Side-chain replacements in a minibinder against a Clostridiaceae holin

The target is a holin from Clostridiaceae, possibly just one domain of it.

Target sequence: MDINALIENLGFPIACVLALGWYINKKDQDSKEERIREREDDKQDKERLFQEITYNRDVNEKLLKTNQEVSETNRILVKDFTDKVDSIDTKVDKILEKVGV

Starting binder: SEQEERAREFERLAAENRVLLEEASAKLEELQRLLQEAKDQADKGPSSELLSEIESLVSEINRLASEVRANAALIEQNQAEMNALL

Folding the sequences together gives this model.
């Protein structure tokens, strides 16, 4: 069978099949490339969100630690102030007792 | 920020209490001196002027003690409010 005669006798139908085949393949490639780009964009978005979440967690942990340290300092200060005032009150009471009040 | 404002409030209250405690201690030392003077009066006991001075120092010491306790309570309240925000 002569390949050239086949092409010439079937030129339009074969050209249509090849054009349709090319179109289907091109549409498959375009769809594939679009899905790849969407996955890369999603990956970058997830990485950015993870970095933001990690940063916010680290900031929150530092704030909680700082508040715990401040809270302990304040507890010690309040106790020290209260103990000193109570000691002063006791000494005043003893002085008043000695004076006869 | 709100946290910076609360930190300045803590420092203000603590600094005020240190000053108030110094004043109260100085007045207590004066009161102890007057007690010794009253004991050294052999014939009559303390004069009405000495007793009036003692009463005045006791009144001032009680006022200073009340202010120290109030500021300590404000420190506790401010800390409780910070804890509620976190």
């Amino acid at each position: 069978m002569d390949i050239n005669a086949l092409i010439e006798n079937l030129g339009f139908p074969i050209a249509c099949v090849l054009a349709l085949g090319w179109y289907i393949n091109k549409k498959d490639q375009d769809s594939k490339e679009e899905r790849i780009r969407e996955r890369e964009d999603d990956k970058q978005d997830k990485e950015r969100l993870f970095q933001e979440i990690t940063y916010n967690r680290d900031v929150n942990e530092k704030l909680l630690k700082t508040n715990q340290e401040v809270s302990e300092t304040n507890r010690i200060l309040v106790k020290d102030f209260t103990d000193k005032v109570d000691s002063i009150d006791t000494k005043v009471d003893k002085i008043l007792e000695k004076v006869g009040v | 920020s709100e946290q910076e404002e609360r930190a300045r409030e803590f420092e203000r209250l603590a600094a005020e209490n240190r000053v108030l405690l110094e004043e109260a201690s100085a007045k207590l030392e004066e009161l102890q001196r007057l007690l010794q003077e009253a004991k050294d009066q052999a014939d009559k006991g303390p004069s009405s002027e000495l007793l009036s001075e003692i009463e005045s120092l006791v009144s001032e010491i009680n006022r200073l003690a009340s202010e120290v306790r109030a500021n300590a309570a404000l420190i506790e309240q401010n800390q409780a409010e910070m804890n509620a925000l976190l």

All structures and binding effects described here are inferred by computation, not observed in experiments.

1. What does N62H do in the binder's second helix? Result: The replacement is predicted to be advantageous, and this becomes the working design. Asn62 only grazes target Asp89, while histidine reaches lightly to Val92 as well. Far away, binder Leu86 picks up target Leu63. Such modest changes do not clearly explain the gain.

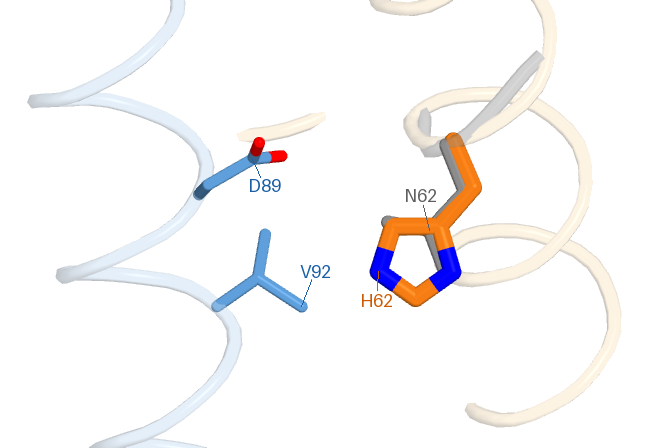
N62H near target Asp89 and Val92, with the old binder overlaid on the new pose; close-ups show old side chains in gray, new ones in orange and target residues in blue. Here and below, any dashes link polar atoms that lie close in one sampled model; the discussion ignores those that don't recur across predictions.

2. How does L31I fare in the first helix? Result: It is predicted to be tolerated, and the working design stays. Both isomers rest against target Ile95, so the hydrophobic contact survives the change in branching, while gains and losses elsewhere appear to balance.

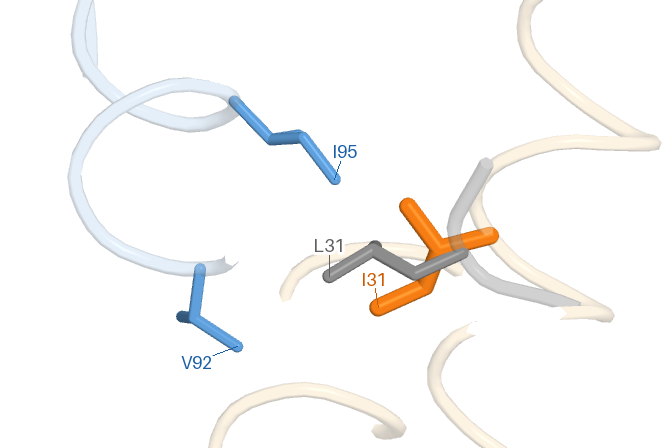
L31I with target Val92 and Ile95.

3. What follows from V58A in the second helix? Result: It is expected to help and is carried forward. Alanine gives up valine's contact with target Val92 but keeps Leu96. Binder Leu28, Leu51 and His62 now pack against target Ile88, Val99 and Val92, respectively, suggesting that a smaller side chain lets the surrounding helices settle closer.

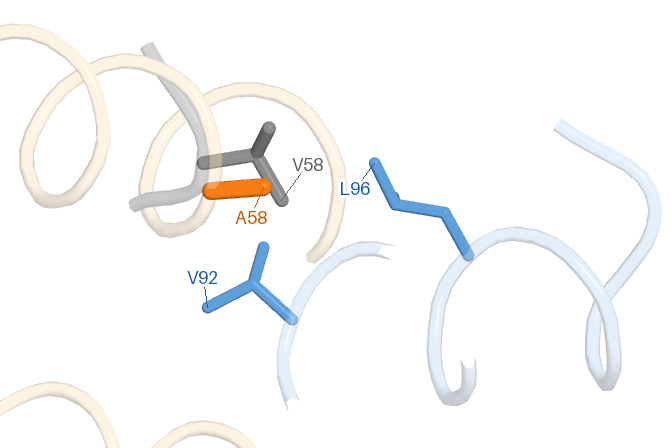
V58A with target Val92 and Leu96.

4. What happens when F10L, in the first helix, accompanies A58V? Result: The predicted effect is strongly negative, and both are dropped. Leu10 keeps phenylalanine's contact with target Asn74 but loses Val70. Val58 regains target Val92, while binder Leu28, Leu31 and Leu51 lose packing. This fits the earlier preference for alanine, though Leu10 may share the blame.

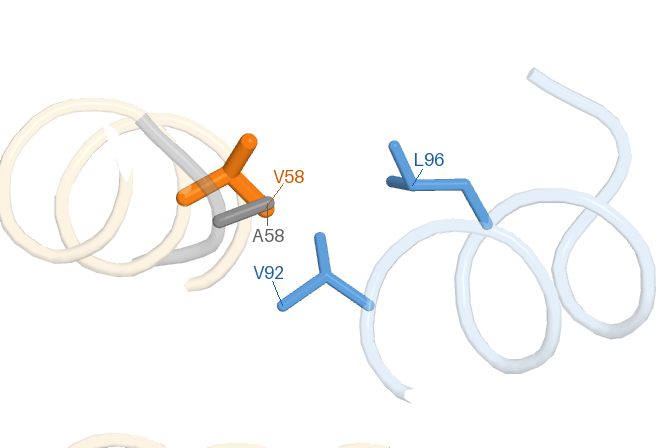
A58V with target Val92 and Leu96.

5. What about A72M in the second helix with L86H at the binder's tip? Result: The pair is predicted to be very damaging and is discarded. Methionine trades alanine's contact with target Val78 for Phe81 and Thr82, and nearby binder residues lose packing, perhaps through crowding. His86 lacks any stable contact, where leucine lies against target Leu64 and Asn67.

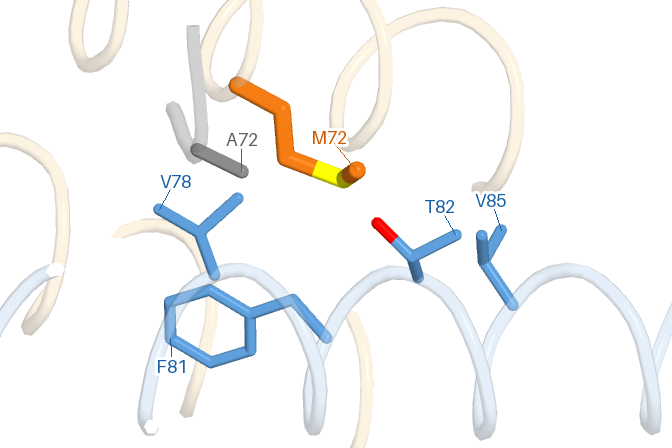
A72M with target Val78, Phe81, Thr82 and Val85.

6. How does the tip respond to L86V? Result: The score is essentially level, so leucine stays. Valine retains the contacts with target Leu64 and Asn67 and also meets Leu63. A shorter hydrophobic side chain seems sufficient for this leucine patch.

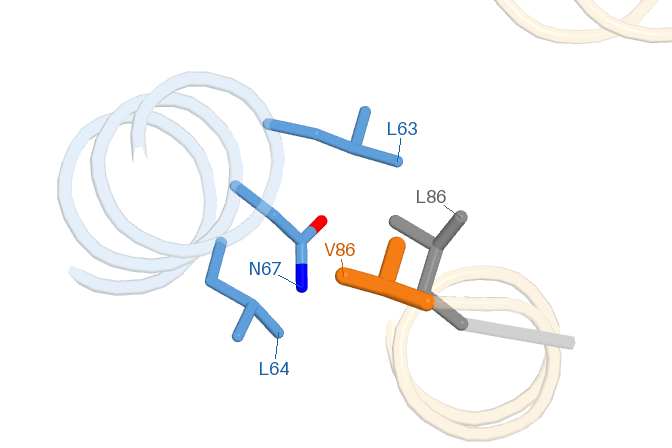
L86V with target Leu63, Leu64 and Asn67, the old binder overlaid on the new pose.

7. What does E76T change in the second helix? Result: The predicted effect is neutral, and the replacement is not kept. Glutamate leans on target Val78, which the shorter threonine hardly reaches, while binder Leu51 gains target Val101. The contact at position 76 appears dispensable.

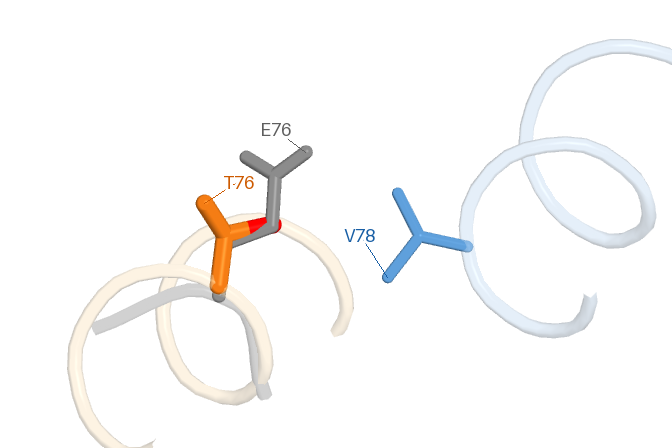
E76T with target Val78.

8. How does H62E compare with the working design? Result: It is expected to hurt, so histidine remains. In the working design, His62 hydrogen-bonds to target Asp89 and Asp93 and packs against Val92. Glutamate loses these interactions and brings a negative charge close to Asp93, making repulsion a likely cause.

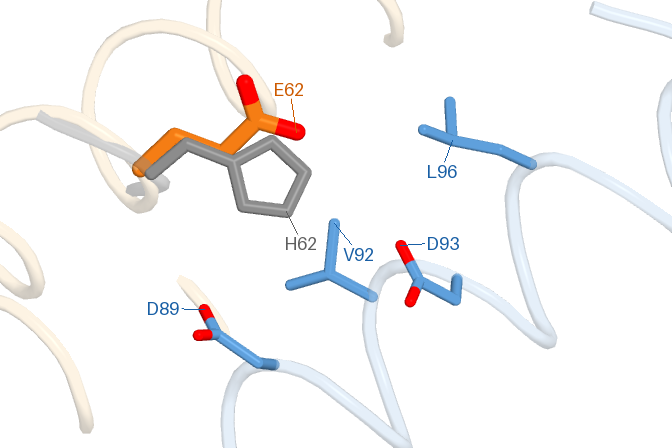
H62E with target Asp89, Val92, Asp93 and Leu96.

9. What do A72G and I75L do together in the second helix? Result: This design is inferior by the score and is set aside. Glycine loses most of alanine's contact with target Val78. Leucine keeps Val78 but exchanges isoleucine's Asn74 contact for Phe81. Binder Gln79 and Asn83 both lose hydrogen bonds to target Asn67, which a new bond from Asn83 to target Ser71 apparently cannot offset.

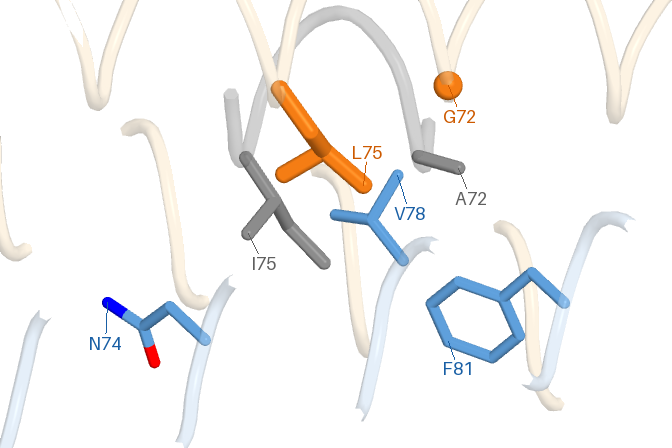
A72G and I75L with target Asn74, Val78 and Phe81.

10. What is the effect of A58Y? Result: A large loss is predicted, and alanine stays. Tyrosine adds target Val92 to the Leu96 contact, but binder Leu28 loses target Ile88, and binder Leu51 and Ile54 lose target Val99. The ring probably props the helices apart, costing more than it contributes.

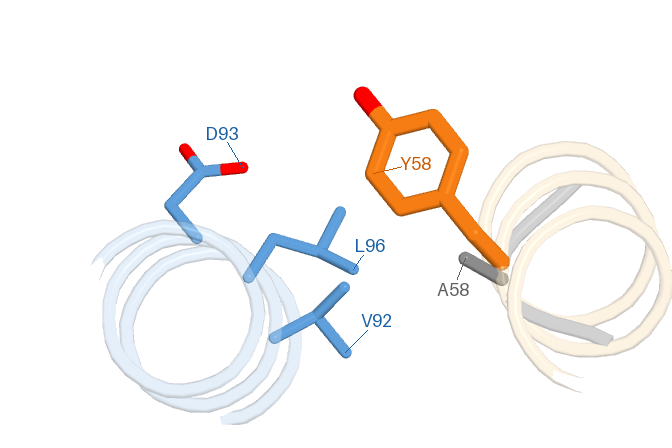
A58Y with target Val92, Asp93 and Leu96, the old binder overlaid on the new pose.

11. How does A72R fare alongside I75L? Result: The pair is expected to hurt badly and is dropped. Arginine keeps target Val78 and adds a hydrogen bond to Thr82, while leucine again shifts from Asn74 to Phe81. The hydrogen bonds to target Asn67 vanish as in design 9, which casts suspicion on the shared I75L without isolating it.

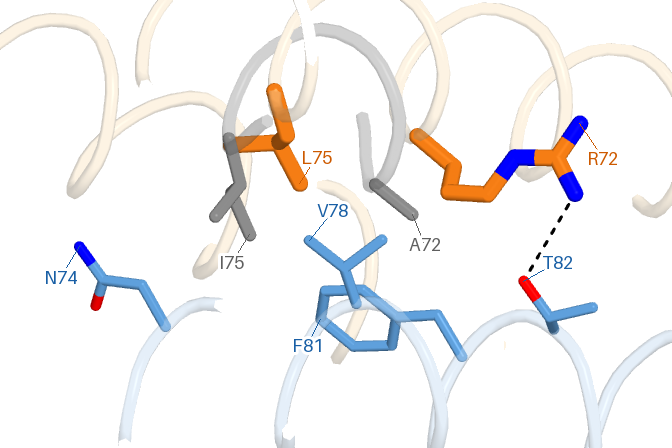
A72R and I75L with target Asn74, Val78, Phe81 and Thr82.

12. What does L86H do alone? Result: It is predicted to be damaging, and leucine is retained. Histidine leaves target Leu64 and only brushes Asn67, and binder Gln79 loses its hydrogen bond to that asparagine. Given the result with valine, the tip seems to need an aliphatic side chain.

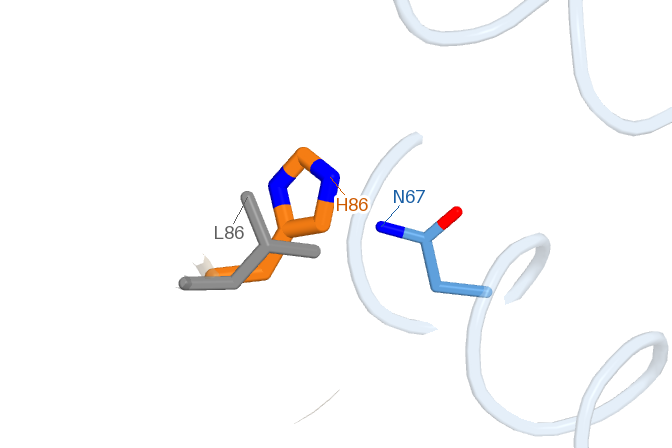
L86H with target Asn67, the old binder overlaid on the new pose.

13. What comes of A65G, midway along the second helix? Result: It is predicted to be tolerated, leaving the working design unchanged. Alanine's methyl group sits against target Val85, which glycine scarcely touches. That small contact seems to contribute little on its own.

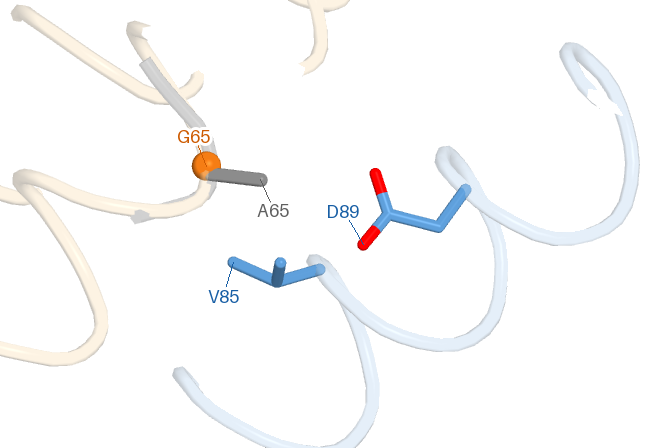
A65G with target Val85 and Asp89.

14. What do Q3M and F10I bring to the first helix? Result: This design is superior by the score and becomes the working design. Gln3 has no lasting contact, whereas methionine skims target Leu63 and Asn67. Ile10 abandons phenylalanine's packing on target Val70 and only grazes Asn74, while binder Ile75 gains target Phe81. The contacts offer no clear explanation, and neither replacement can be credited alone.

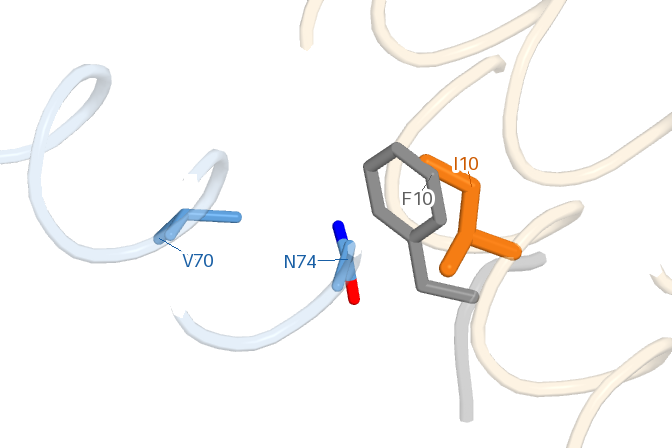
F10I with target Val70 and Asn74.

15. How do A58D and N83H, far apart on the second helix, work out? Result: The predicted effect is sharply negative, so neither is kept. Asp58 still touches target Leu96, and His83 preserves asparagine's hydrogen bond to target Asn67. However, binder His62 loses target Val92 and Asp93, and binder Ala65 loses target Val85. A charge against hydrophobic surface is a plausible culprit, though the pair cannot be separated.

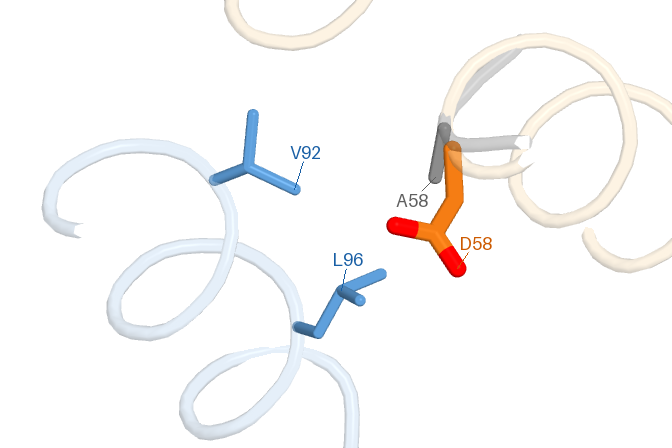
A58D with target Val92 and Leu96, the old binder overlaid on the new pose.

16. What does A38G do late in the first helix? Result: No real change is predicted, and alanine stays. It makes only a glancing contact with target Val99, so little is lost when glycine makes none.

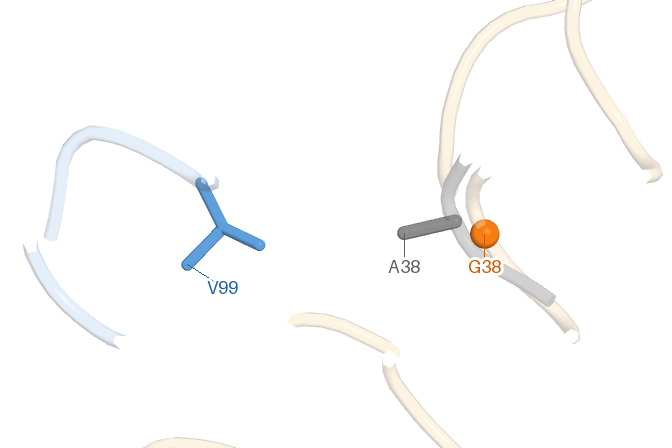
A38G with target Val99.

17. What happens with A58G and E76R? Result: The pair is predicted to be tolerated but is not adopted. Glycine loses alanine's contact with target Leu96 and just brushes Val92. Arginine rests on target Val78 as glutamate does. Unless the effects cancel, smallness matters at position 58 and charge matters little at 76.

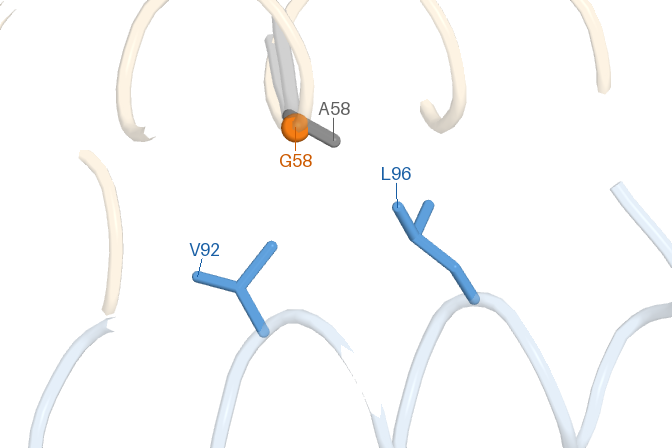
A58G with target Val92 and Leu96.

18. How does I10Q fare? Result: It is expected to hurt, and isoleucine remains. Glutamine turns a faint contact with target Asn74 into a hydrogen bond, but binder Ile75 loses target Phe81. The new bond may not repay the cost of shielding a polar group from water.

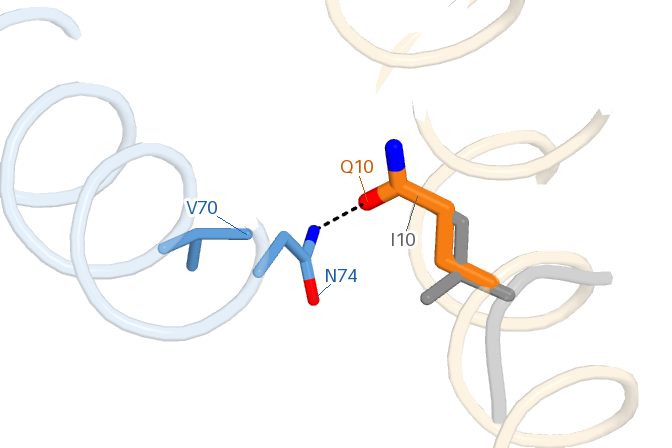
I10Q with target Val70 and Asn74.

19. What follows from L31F? Result: It is predicted to be severely damaging and is not kept. Phenylalanine adds target Leu96 to leucine's contacts with Val92 and Ile95, and binder His62 gains target Asp89. Yet binder Leu35 and Ile54 lose target Lys98 and Val99, respectively. Since isoleucine is tolerated here, the ring is probably too bulky.

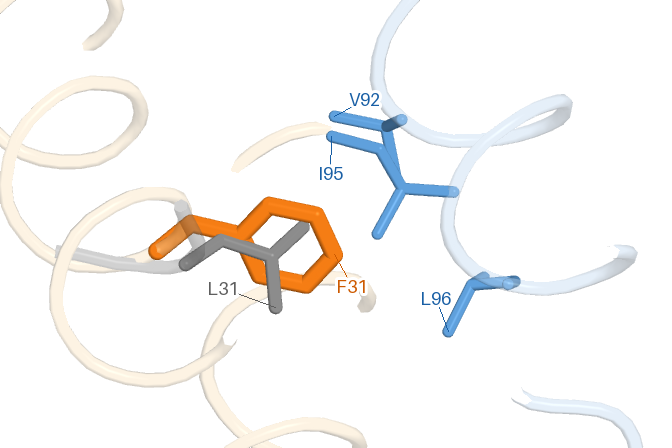
L31F with target Val92, Ile95 and Leu96.

The best design overall is design 14, carrying Q3M, F10I, V58A and N62H. It is far superior to the start by the score, and its interface is predicted with confidence.

Final binder: SEMEERAREIERLAAENRVLLEEASAKLEELQRLLQEAKDQADKGPSSELLSEIESLASEIHRLASEVRANAALIEQNQAEMNALL

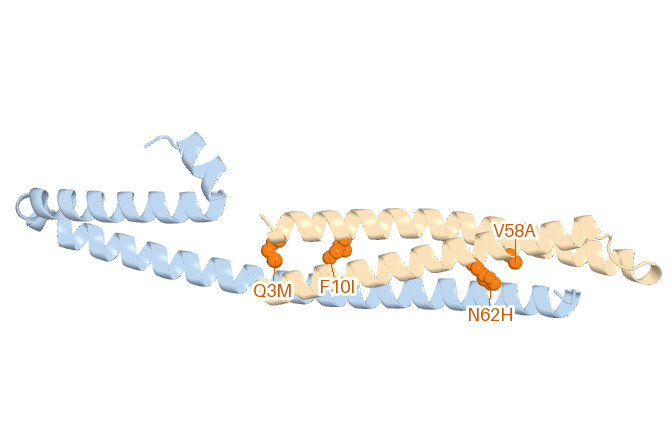
The final complex, with the target in pale blue, the binder in pale orange and side chains that differ from the start as orange spheres.

What does this target want from a binder? The predictions favor two helices lying closely along its hydrophobic face. Binder Leu21, Leu28, Leu31 and Leu35 cover the target from Phe81 to Lys98, while Leu51, Ile54, Ile61, Val68 and Ile75 follow it from Val99 back to Asn74. They favor a small residue at binder position 58, leucine or isoleucine at 31, leucine or valine at 86, and Met3 together with Ile10. Ala72 and Ile75 look best left alone, although they are changed only in combinations.

Polar groups in the model meet specific partners: binder His62 hydrogen-bonds to target Asp93, Arg69 forms salt bridges with target Asp86 and Asp89, and Gln79 and Asn83 hydrogen-bond to target Asn67. Binder positions 38, 65 and 76 appear forgiving. The predictions disfavor aromatic bulk at 31 or 58, negative charge at 62, glutamine at 10 and histidine at 86, and they give little reward for a new contact that costs the neighbors their fit.